# Pairing a minibinder with a strand of a phage-related protein

A tyrosine marks one end of the site on this target, a phage-related protein. Its aromatic ring offers a surface for nonpolar contact, its hydroxyl can form hydrogen bonds, and its backbone belongs to a strand with which the 67-residue starting minibinder pairs. Structures and effects on binding are all computational judgements, drawn from how a structure prediction model rates the interface rather than from measurement.

Target sequence: MAAKERFTLNSQTIWQPDKDLGYSLETTYTKDSTRSQGGTGHFTPMFTVEQFAYTASNVPVAEVTKILQIIGKGKSFTLHAFSPYYGEWRNALFYVGKGNLSIGVLSEDQKTISSLTFNMQGVKPL

Starting binder: SPPIRKANMLKLTIEFKFDEQGRGTATGYLRYRDGSRVRERVVTEPINAVSGVPAIADEIRRRYISN

Predicted complex (target, then binder):
């Protein structure tokens, strides 16, 4: 379903995904040895981050370039998206981790890329 | 023989999928290391509204993660 607001990266409106962004919460745990008895541990949450998944088909080459010049520099960027966790549209810092970017094939007329998929990881824990 | 090792790293990813009414599923992927192997357990819970994300995340953590 089309969102009333548009997704942006670094305040730039990008080619909108085929559907809404995929949404995940990732919690990293550590063993809490202070709760252990006889070497059995319990897991304590360290932090939770939001993750958004972008998928788009048949994206104009210029739009793919625009997105890659933001997400492919090895730096964080600001994503504007609706957060189900907070129940609102918000801006927060994200990055694209190693192996979380996939680009399809160039069309025969060289105007479009068949697919663009990337996963964005929140920088700051919830 | 080598000593038995306890799992010592756990990551839980909860993937949410919604229909247009905000109903759907929350799927938890519990990944942990047990010795040299990475293991995964998959659990699924219904979600009745987008506003339920914090509550269902807490429920999955409570039911499937020892604390």

Binder residues L10, L12, I14 and F16, in the first strand, make backbone hydrogen bonds to target Y29, T27, L25 and Y23, respectively. Binder V50, V53 and P54 cover the target loop containing P84 and Y85, while R61 reaches from the binder's helix to target T27. Every mutation is in the binder, and each design is compared with the baseline, the best design so far.

## 1. Proline in the first strand

K6->N + L12->P + R61->Q greatly reduces predicted binding, and the binder cannot be placed reliably. In the baseline, L12 pairs with the backbone of target T27, and R61 hydrogen-bonds to the same residue. Proline lacks an amide hydrogen and glutamine is shorter than arginine, so both links may suffer. K6 is peripheral.

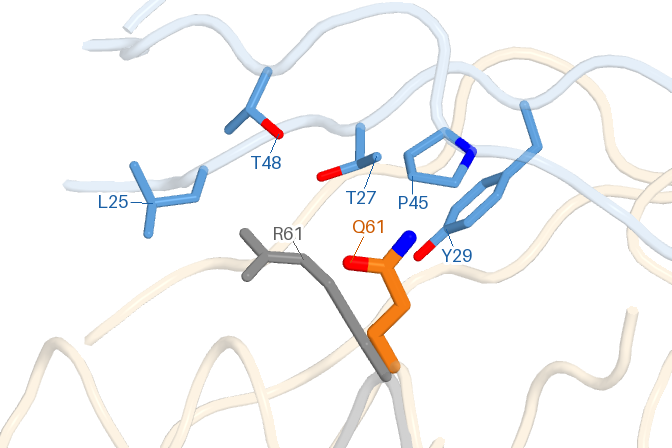
R61->Q near target T27 and Y29, with the variant laid onto the earlier pose (old side chain gray, new one orange, target residues blue). Throughout, dashed lines are the polar contacts of just the one model drawn; a bond that most other predictions lack is treated as absent in the text.

## 2. Strand, helix and tail

With F16->L + V53->I + S66->L, the modelled interaction gets weaker. The pose shifts: L16 keeps its contacts with target Y23 but misses L25, and I53 touches target P84 but not Y85. The tail also loses its backbone bond to target F43. Leucine probably covers less of the Y23/L25 surface than phenylalanine, though the losses cannot be separated.

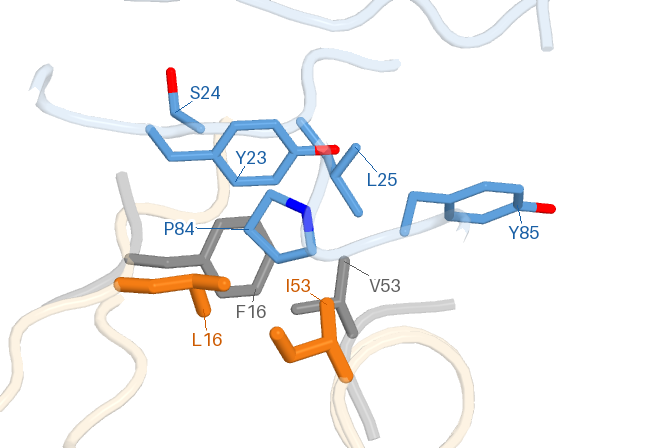
V53->I and F16->L beside target Y23, L25, P84 and Y85.

## 3. Bulk and charge along the strand

L10->F + I14->K + E20->L is predicted to be severely damaging, leaving no dependable pose. Baseline L10 lies against target Y29 and F43, where a ring may fit poorly. Lysine puts a charge at the position paired with nonpolar target L25. E20 has no stable contact to lose.

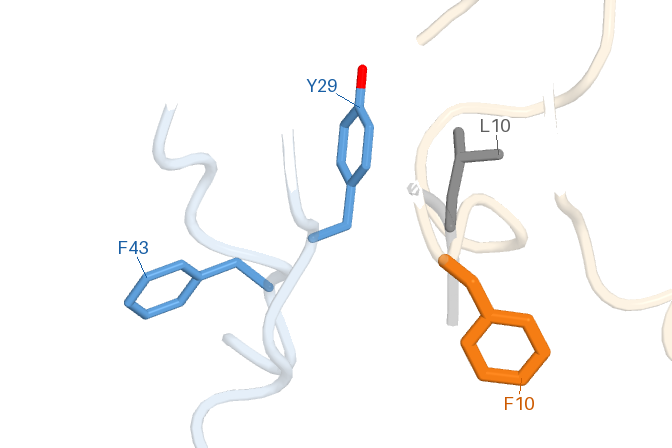
L10->F beside target Y29 and F43.

## 4. Tryptophan at position 16

Predicted binding is reduced by K6->L + F16->W + P46->A. The binder adopts a different pose, in which W16 leaves target Y23 and L25 for a patch including L68, L101 and L116, bonding to the backbone of G99. L6 meets target L106, and position 46 remains uninvolved. The larger ring may suit the original site poorly.

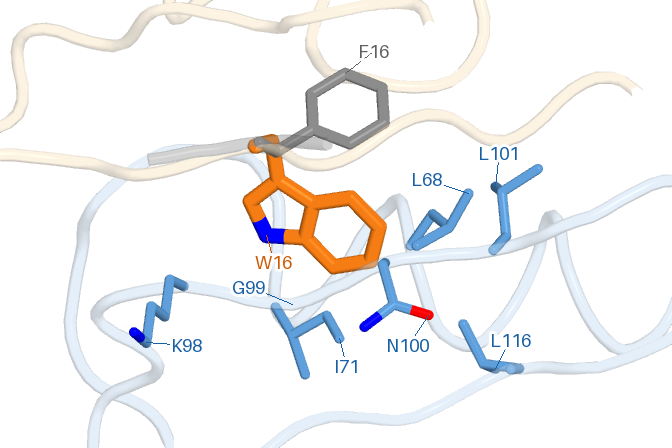
F16->W near target L68, G99, L101 and L116, with the old binder laid onto the new pose.

## 5. Three pairing positions

The modelled interaction becomes much weaker with L10->D + L12->Y + I14->F, and no convincing complex emerges. These positions pair with target Y29, T27 and L25. Aspartate is a poor strand former and removes a nonpolar side chain from beside target Y29 and F43, while the new rings may crowd the paired strands.

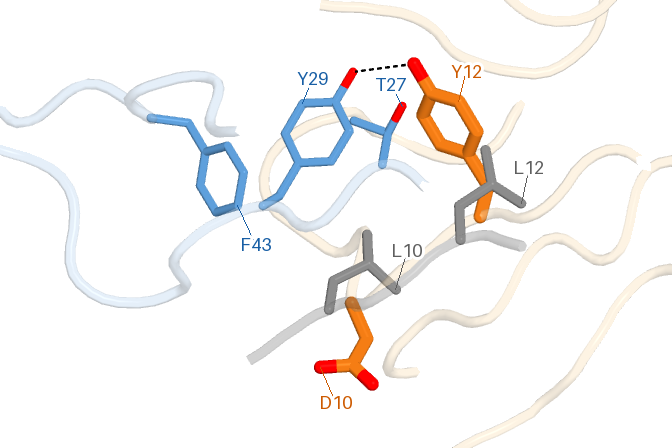
L12->Y and L10->D near target T27, Y29 and F43.

## 6. Glutamate at position 12

A7->S + L12->E + I65->A improves predicted binding and becomes the baseline. E12 keeps the backbone bond to target T27 and adds a hydrogen bond to Y29, whose hydroxyl is a natural partner for a carboxylate. Binder M9 now rests against that tyrosine, while the side chains at 10 and 65 withdraw. S7 has no stable contact, and binder T13 loses its bond to target E26. The new hydrogen bond may help, but it is not tested alone.

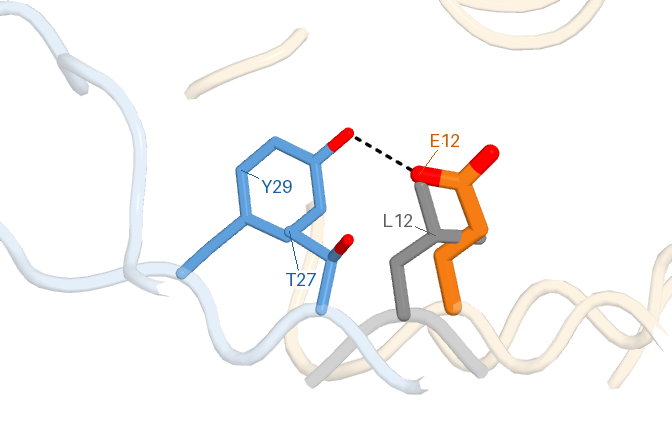
L12->E beside target T27 and Y29.

## 7. Changes in side-chain branching

N8->Y + F16->V + V53->L sharply reduces predicted binding, with no reliable placement. Valine is probably too short to span target Y23 and L25 as F16 does, and leucine alters the shape presented to target P84 and Y85. Baseline N8 makes no lasting contact.

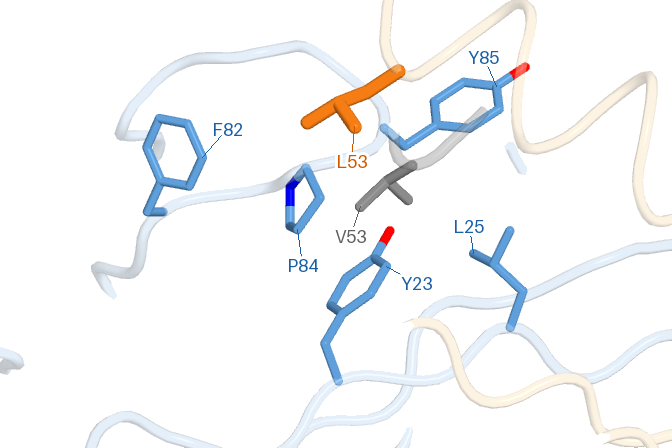
V53->L near target Y23, P84 and Y85.

## 8. Charge reversal at position 11

For K11->E + I14->Q + V50->A, the modelled interaction is far weaker and the pose uncertain. Baseline K11 forms a salt bridge with target E26, which a glutamate would be expected to repel. The other mutations remove nonpolar bulk opposite target L25 and P84, so charge need not be the whole explanation.

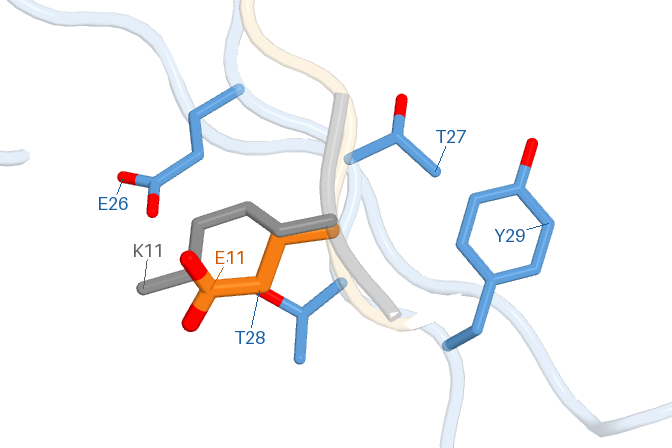
K11->E near target E26 and T28.

## 9. An amide at position 12

Predicted binding falls steeply with E12->Q + F16->L + N67->R, and the model settles on no clear pose. Glutamine could in principle retain the hydrogen bond to target Y29, and N67 has no stable partner. Losing the ring over target Y23 and L25 is a plausible cause, echoing design 2.

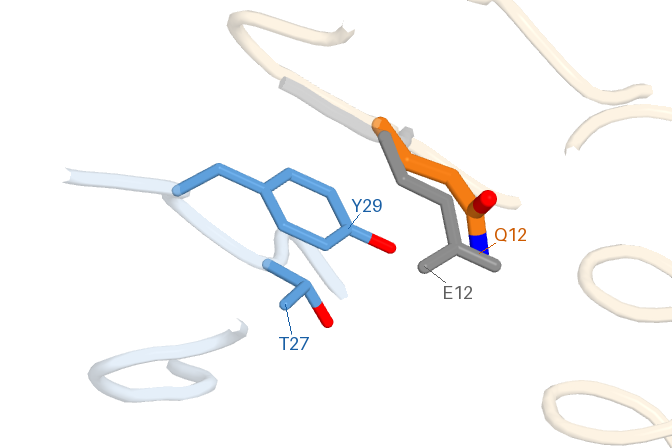
E12->Q beside target T27 and Y29.

## 10. Side chains near target E26

K6->V + K11->Y + T13->I is predicted to be highly damaging, and no trustworthy pose results. Tyrosine cannot reproduce the salt bridge from K11 to target E26. Isoleucine removes a hydroxyl that lies near target S24, E26 and Q51, a polar neighbourhood. Baseline K6 has no steady partner.

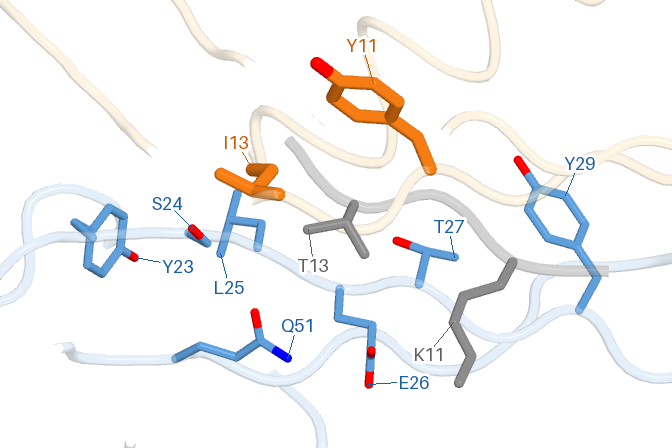
T13->I and K11->Y near target S24, E26 and Q51, with the variant laid onto the earlier pose.

## 11. Tyrosine in the helix

With K6->Q + E15->K + R61->Y, predicted binding is greatly reduced and the placement unresolved. Baseline R61 bonds to target T27 and lies against M46, a combination that a rigid ring may be unable to match. E15 only grazes target Y23 and S24, so its contacts say little about the charge reversal.

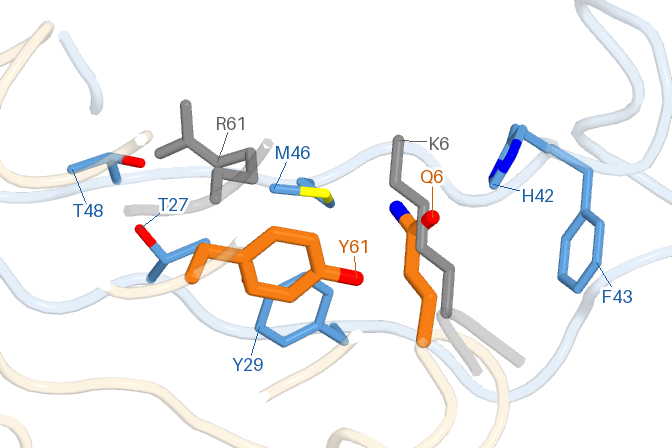
R61->Y and K6->Q near target T27, Y29 and M46.

## 12. A more acidic binder

The modelled interaction gets much weaker under S7->D + K11->E + R61->I, again without a credible pose. S7 has no stable contact, but the other mutations remove the side chains that bond to target E26 and T27. Isoleucine cannot hydrogen-bond through its side chain, and E11 would bring like charges together.

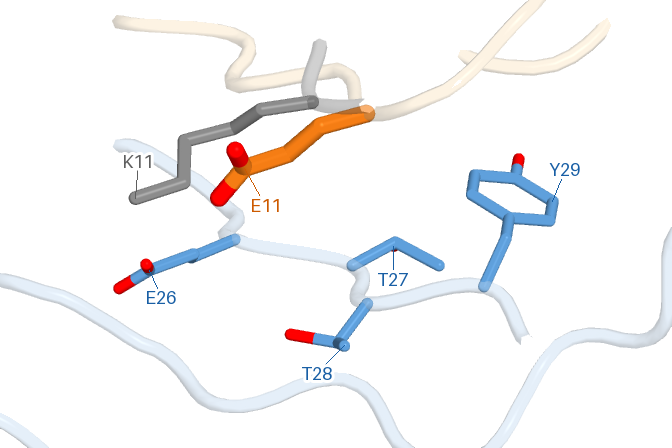
K11->E near target E26 and T27.

## 13. Positions 12, 49 and 54

E12->L + A49->S + P54->R is predicted to be advantageous and is carried forward as the baseline. The restored L12 keeps the backbone bond to target T27 but gives up the bond to Y29, which is therefore dispensable here. R54 lies against target Y85, as proline did, and S49 makes no stable contact. Arginine can interact favorably with aromatic rings, but the contacts alone do not explain the gain.

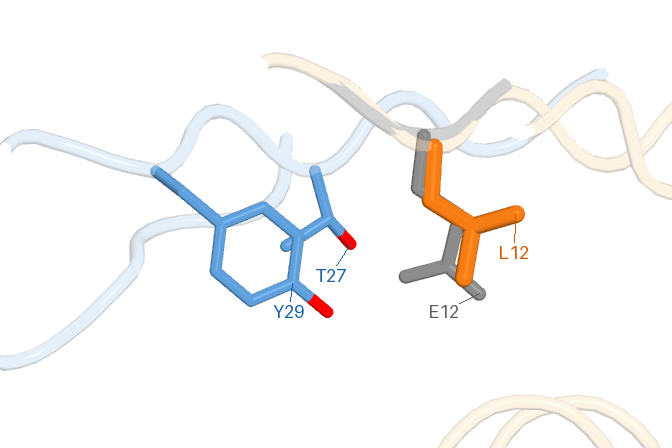
E12->L beside target T27 and Y29.

## 14. Conservative substitutions

M9->F + K11->R + V53->I greatly reduces predicted binding. F9 still meets target Y29, and R11 preserves the salt bridge to target E26. However, I53 loses target Y85, while binder V50 and R61 lose target P84 and M46, respectively. Looser packing may contribute, although these differences hardly account for so large a fall.

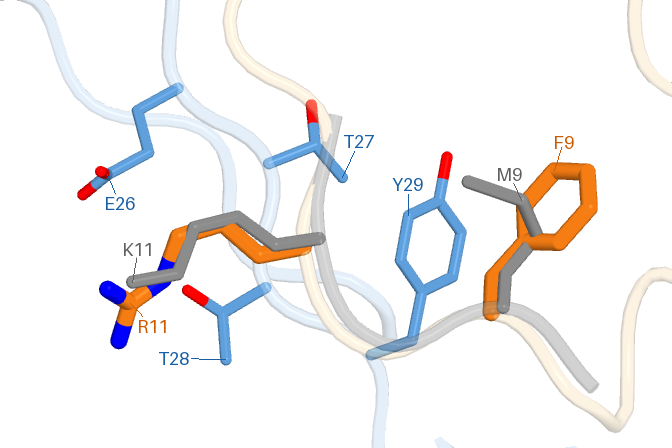
K11->R and M9->F near target E26 and Y29.

## 15. Methionine at position 54

Predicted binding is far lower for S7->K + E15->D + R54->M, whose pose is uncertain. Methionine replaces the arginine against target Y85, but proline also served there, so a positive charge is not obligatory. Positions 7 and 15 make only glancing contacts, though aspartate may destabilize the binder's strand. The cause remains open.

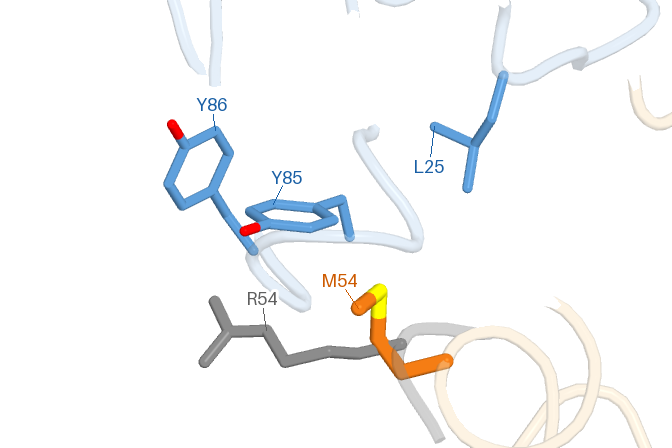
R54->M near target Y85 and Y86.

## 16. Isoleucine at positions 53 and 65

E15->Q + V53->I + A65->I leaves predicted binding essentially unchanged, and the baseline stays. I53 keeps target P84 and exchanges Y85 for Y23, while binder R61 loses target M46. Positions 15 and 65 remain marginal. Isoleucine at 53 is thus tolerated in this combination, which cautions against blaming it alone for designs 2 and 14.

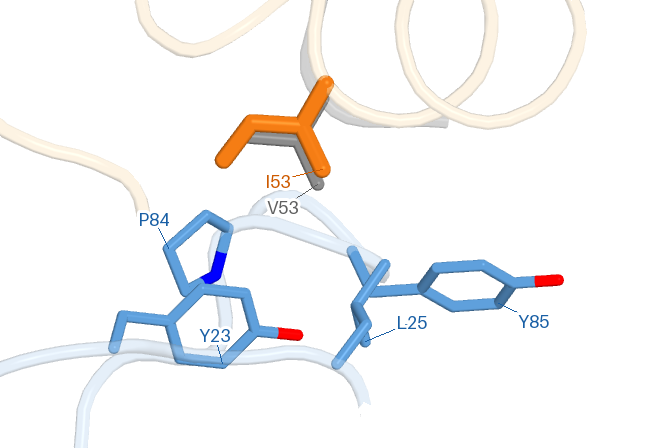
V53->I among target Y23, P84 and Y85.

## 17. The loop before the helix

The modelled interaction gets stronger with N48->R + V50->I + A65->I, which becomes the baseline. I50 sits against target P84, as valine did, and its extra carbon may cover the proline ring more fully. R48 has no stable partner, I65 only brushes target Y29, and binder R61 loses target M46. Design 16 includes A65->I without a gain, hinting at the loop mutations without isolating either.

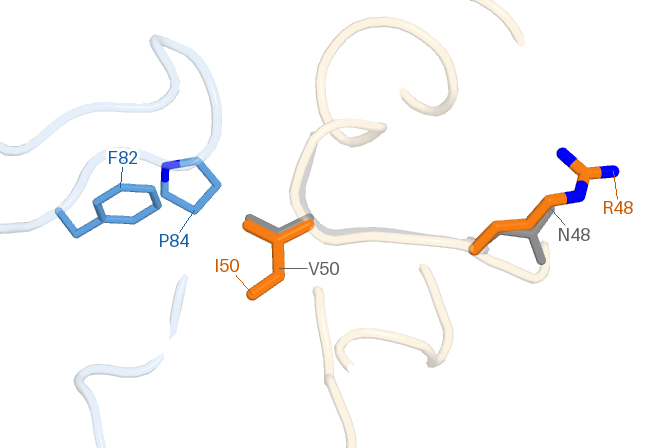
V50->I and N48->R near target F82 and P84.

## 18. Both ends of the paired strand

M9->F + F16->L + R33->I is predicted to be very damaging, with no reliable complex. Replacing R33, in the binder's second strand, should relieve repulsion from target K31, but any such benefit is outweighed. M9 covers target Y29 and F16 covers Y23 and L25, so both ends of the pairing may be disturbed.

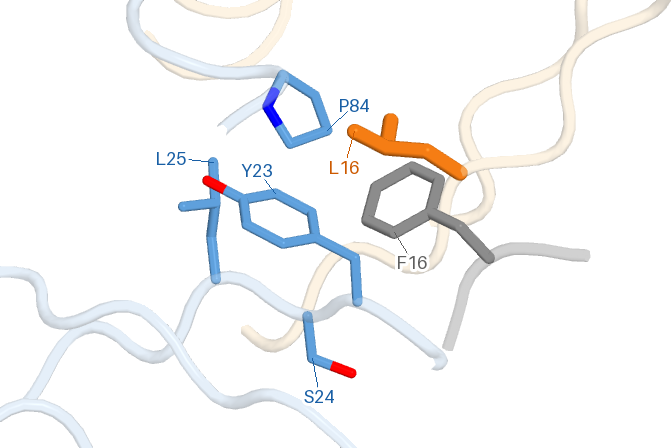
F16->L beside target Y23 and L25.

## 19. Polar residues at positions 10 and 12

L10->H + L12->N + V53->I strongly reduces predicted binding and leaves the pose undetermined, so the baseline stands. Both leucines bond through their backbones, to target Y29 and T27. Since glutamate is accepted at 12, asparagine's low strand propensity is a likelier problem than polarity itself. Isoleucine at 53, facing target P84, is tolerated in design 16.

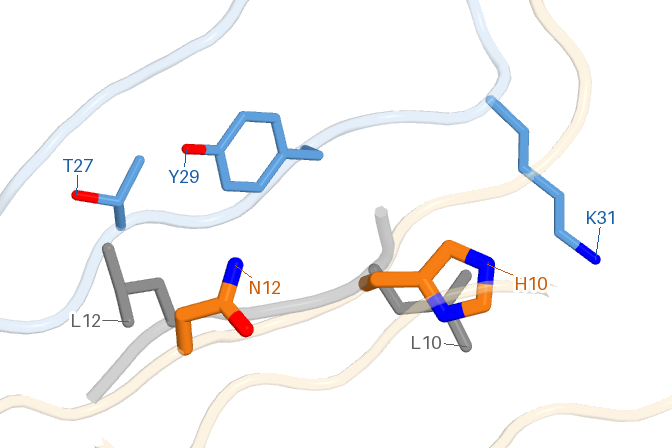
L10->H and L12->N near target T27 and Y29, with the variant laid onto the earlier pose.

## What the predictions favor

Design 17 is the best overall, with a confidently modelled interface and predicted binding much improved over the start. Its net mutations are A7->S + N48->R + A49->S + V50->I + P54->R.

Final binder: SPPIRKSNMLKLTIEFKFDEQGRGTATGYLRYRDGSRVRERVVTEPIRSISGVRAIADEIRRRYISN

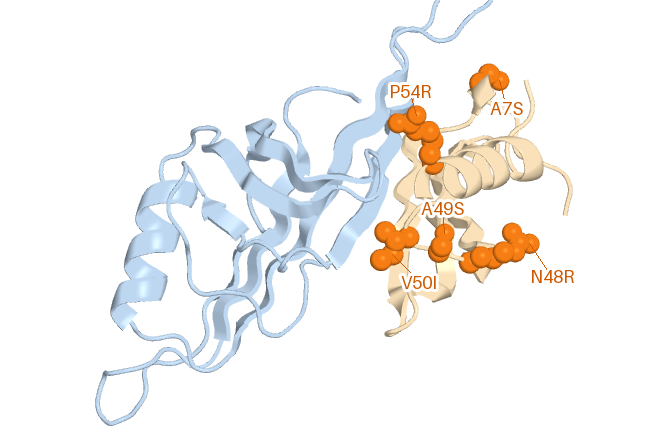
The final complex, with the target pale blue, the binder pale orange and side chains that differ from the start as orange spheres.

The predictions favor an intact binder strand whose positions 10, 12, 14 and 16 pair with target Y29, T27, L25 and Y23. The preferred side chains are leucine at 10, leucine or glutamate at 12, isoleucine at 14 and phenylalanine at 16. Around this strand, they favor methionine at 9 against target Y29, lysine at 11 opposite target E26, and arginine at 61 bonding to target T27. The target's P84/Y85 loop suits branched nonpolar residues at binder positions 50 and 53, with arginine at 54 beside the tyrosine.

Designs fare poorly in the model when they put proline or other weak strand formers at pairing positions, place an acid opposite target E26, or replace binder F16 or R61. Because mutations always come in groups, these preferences are inferences from combinations rather than established effects of single residues.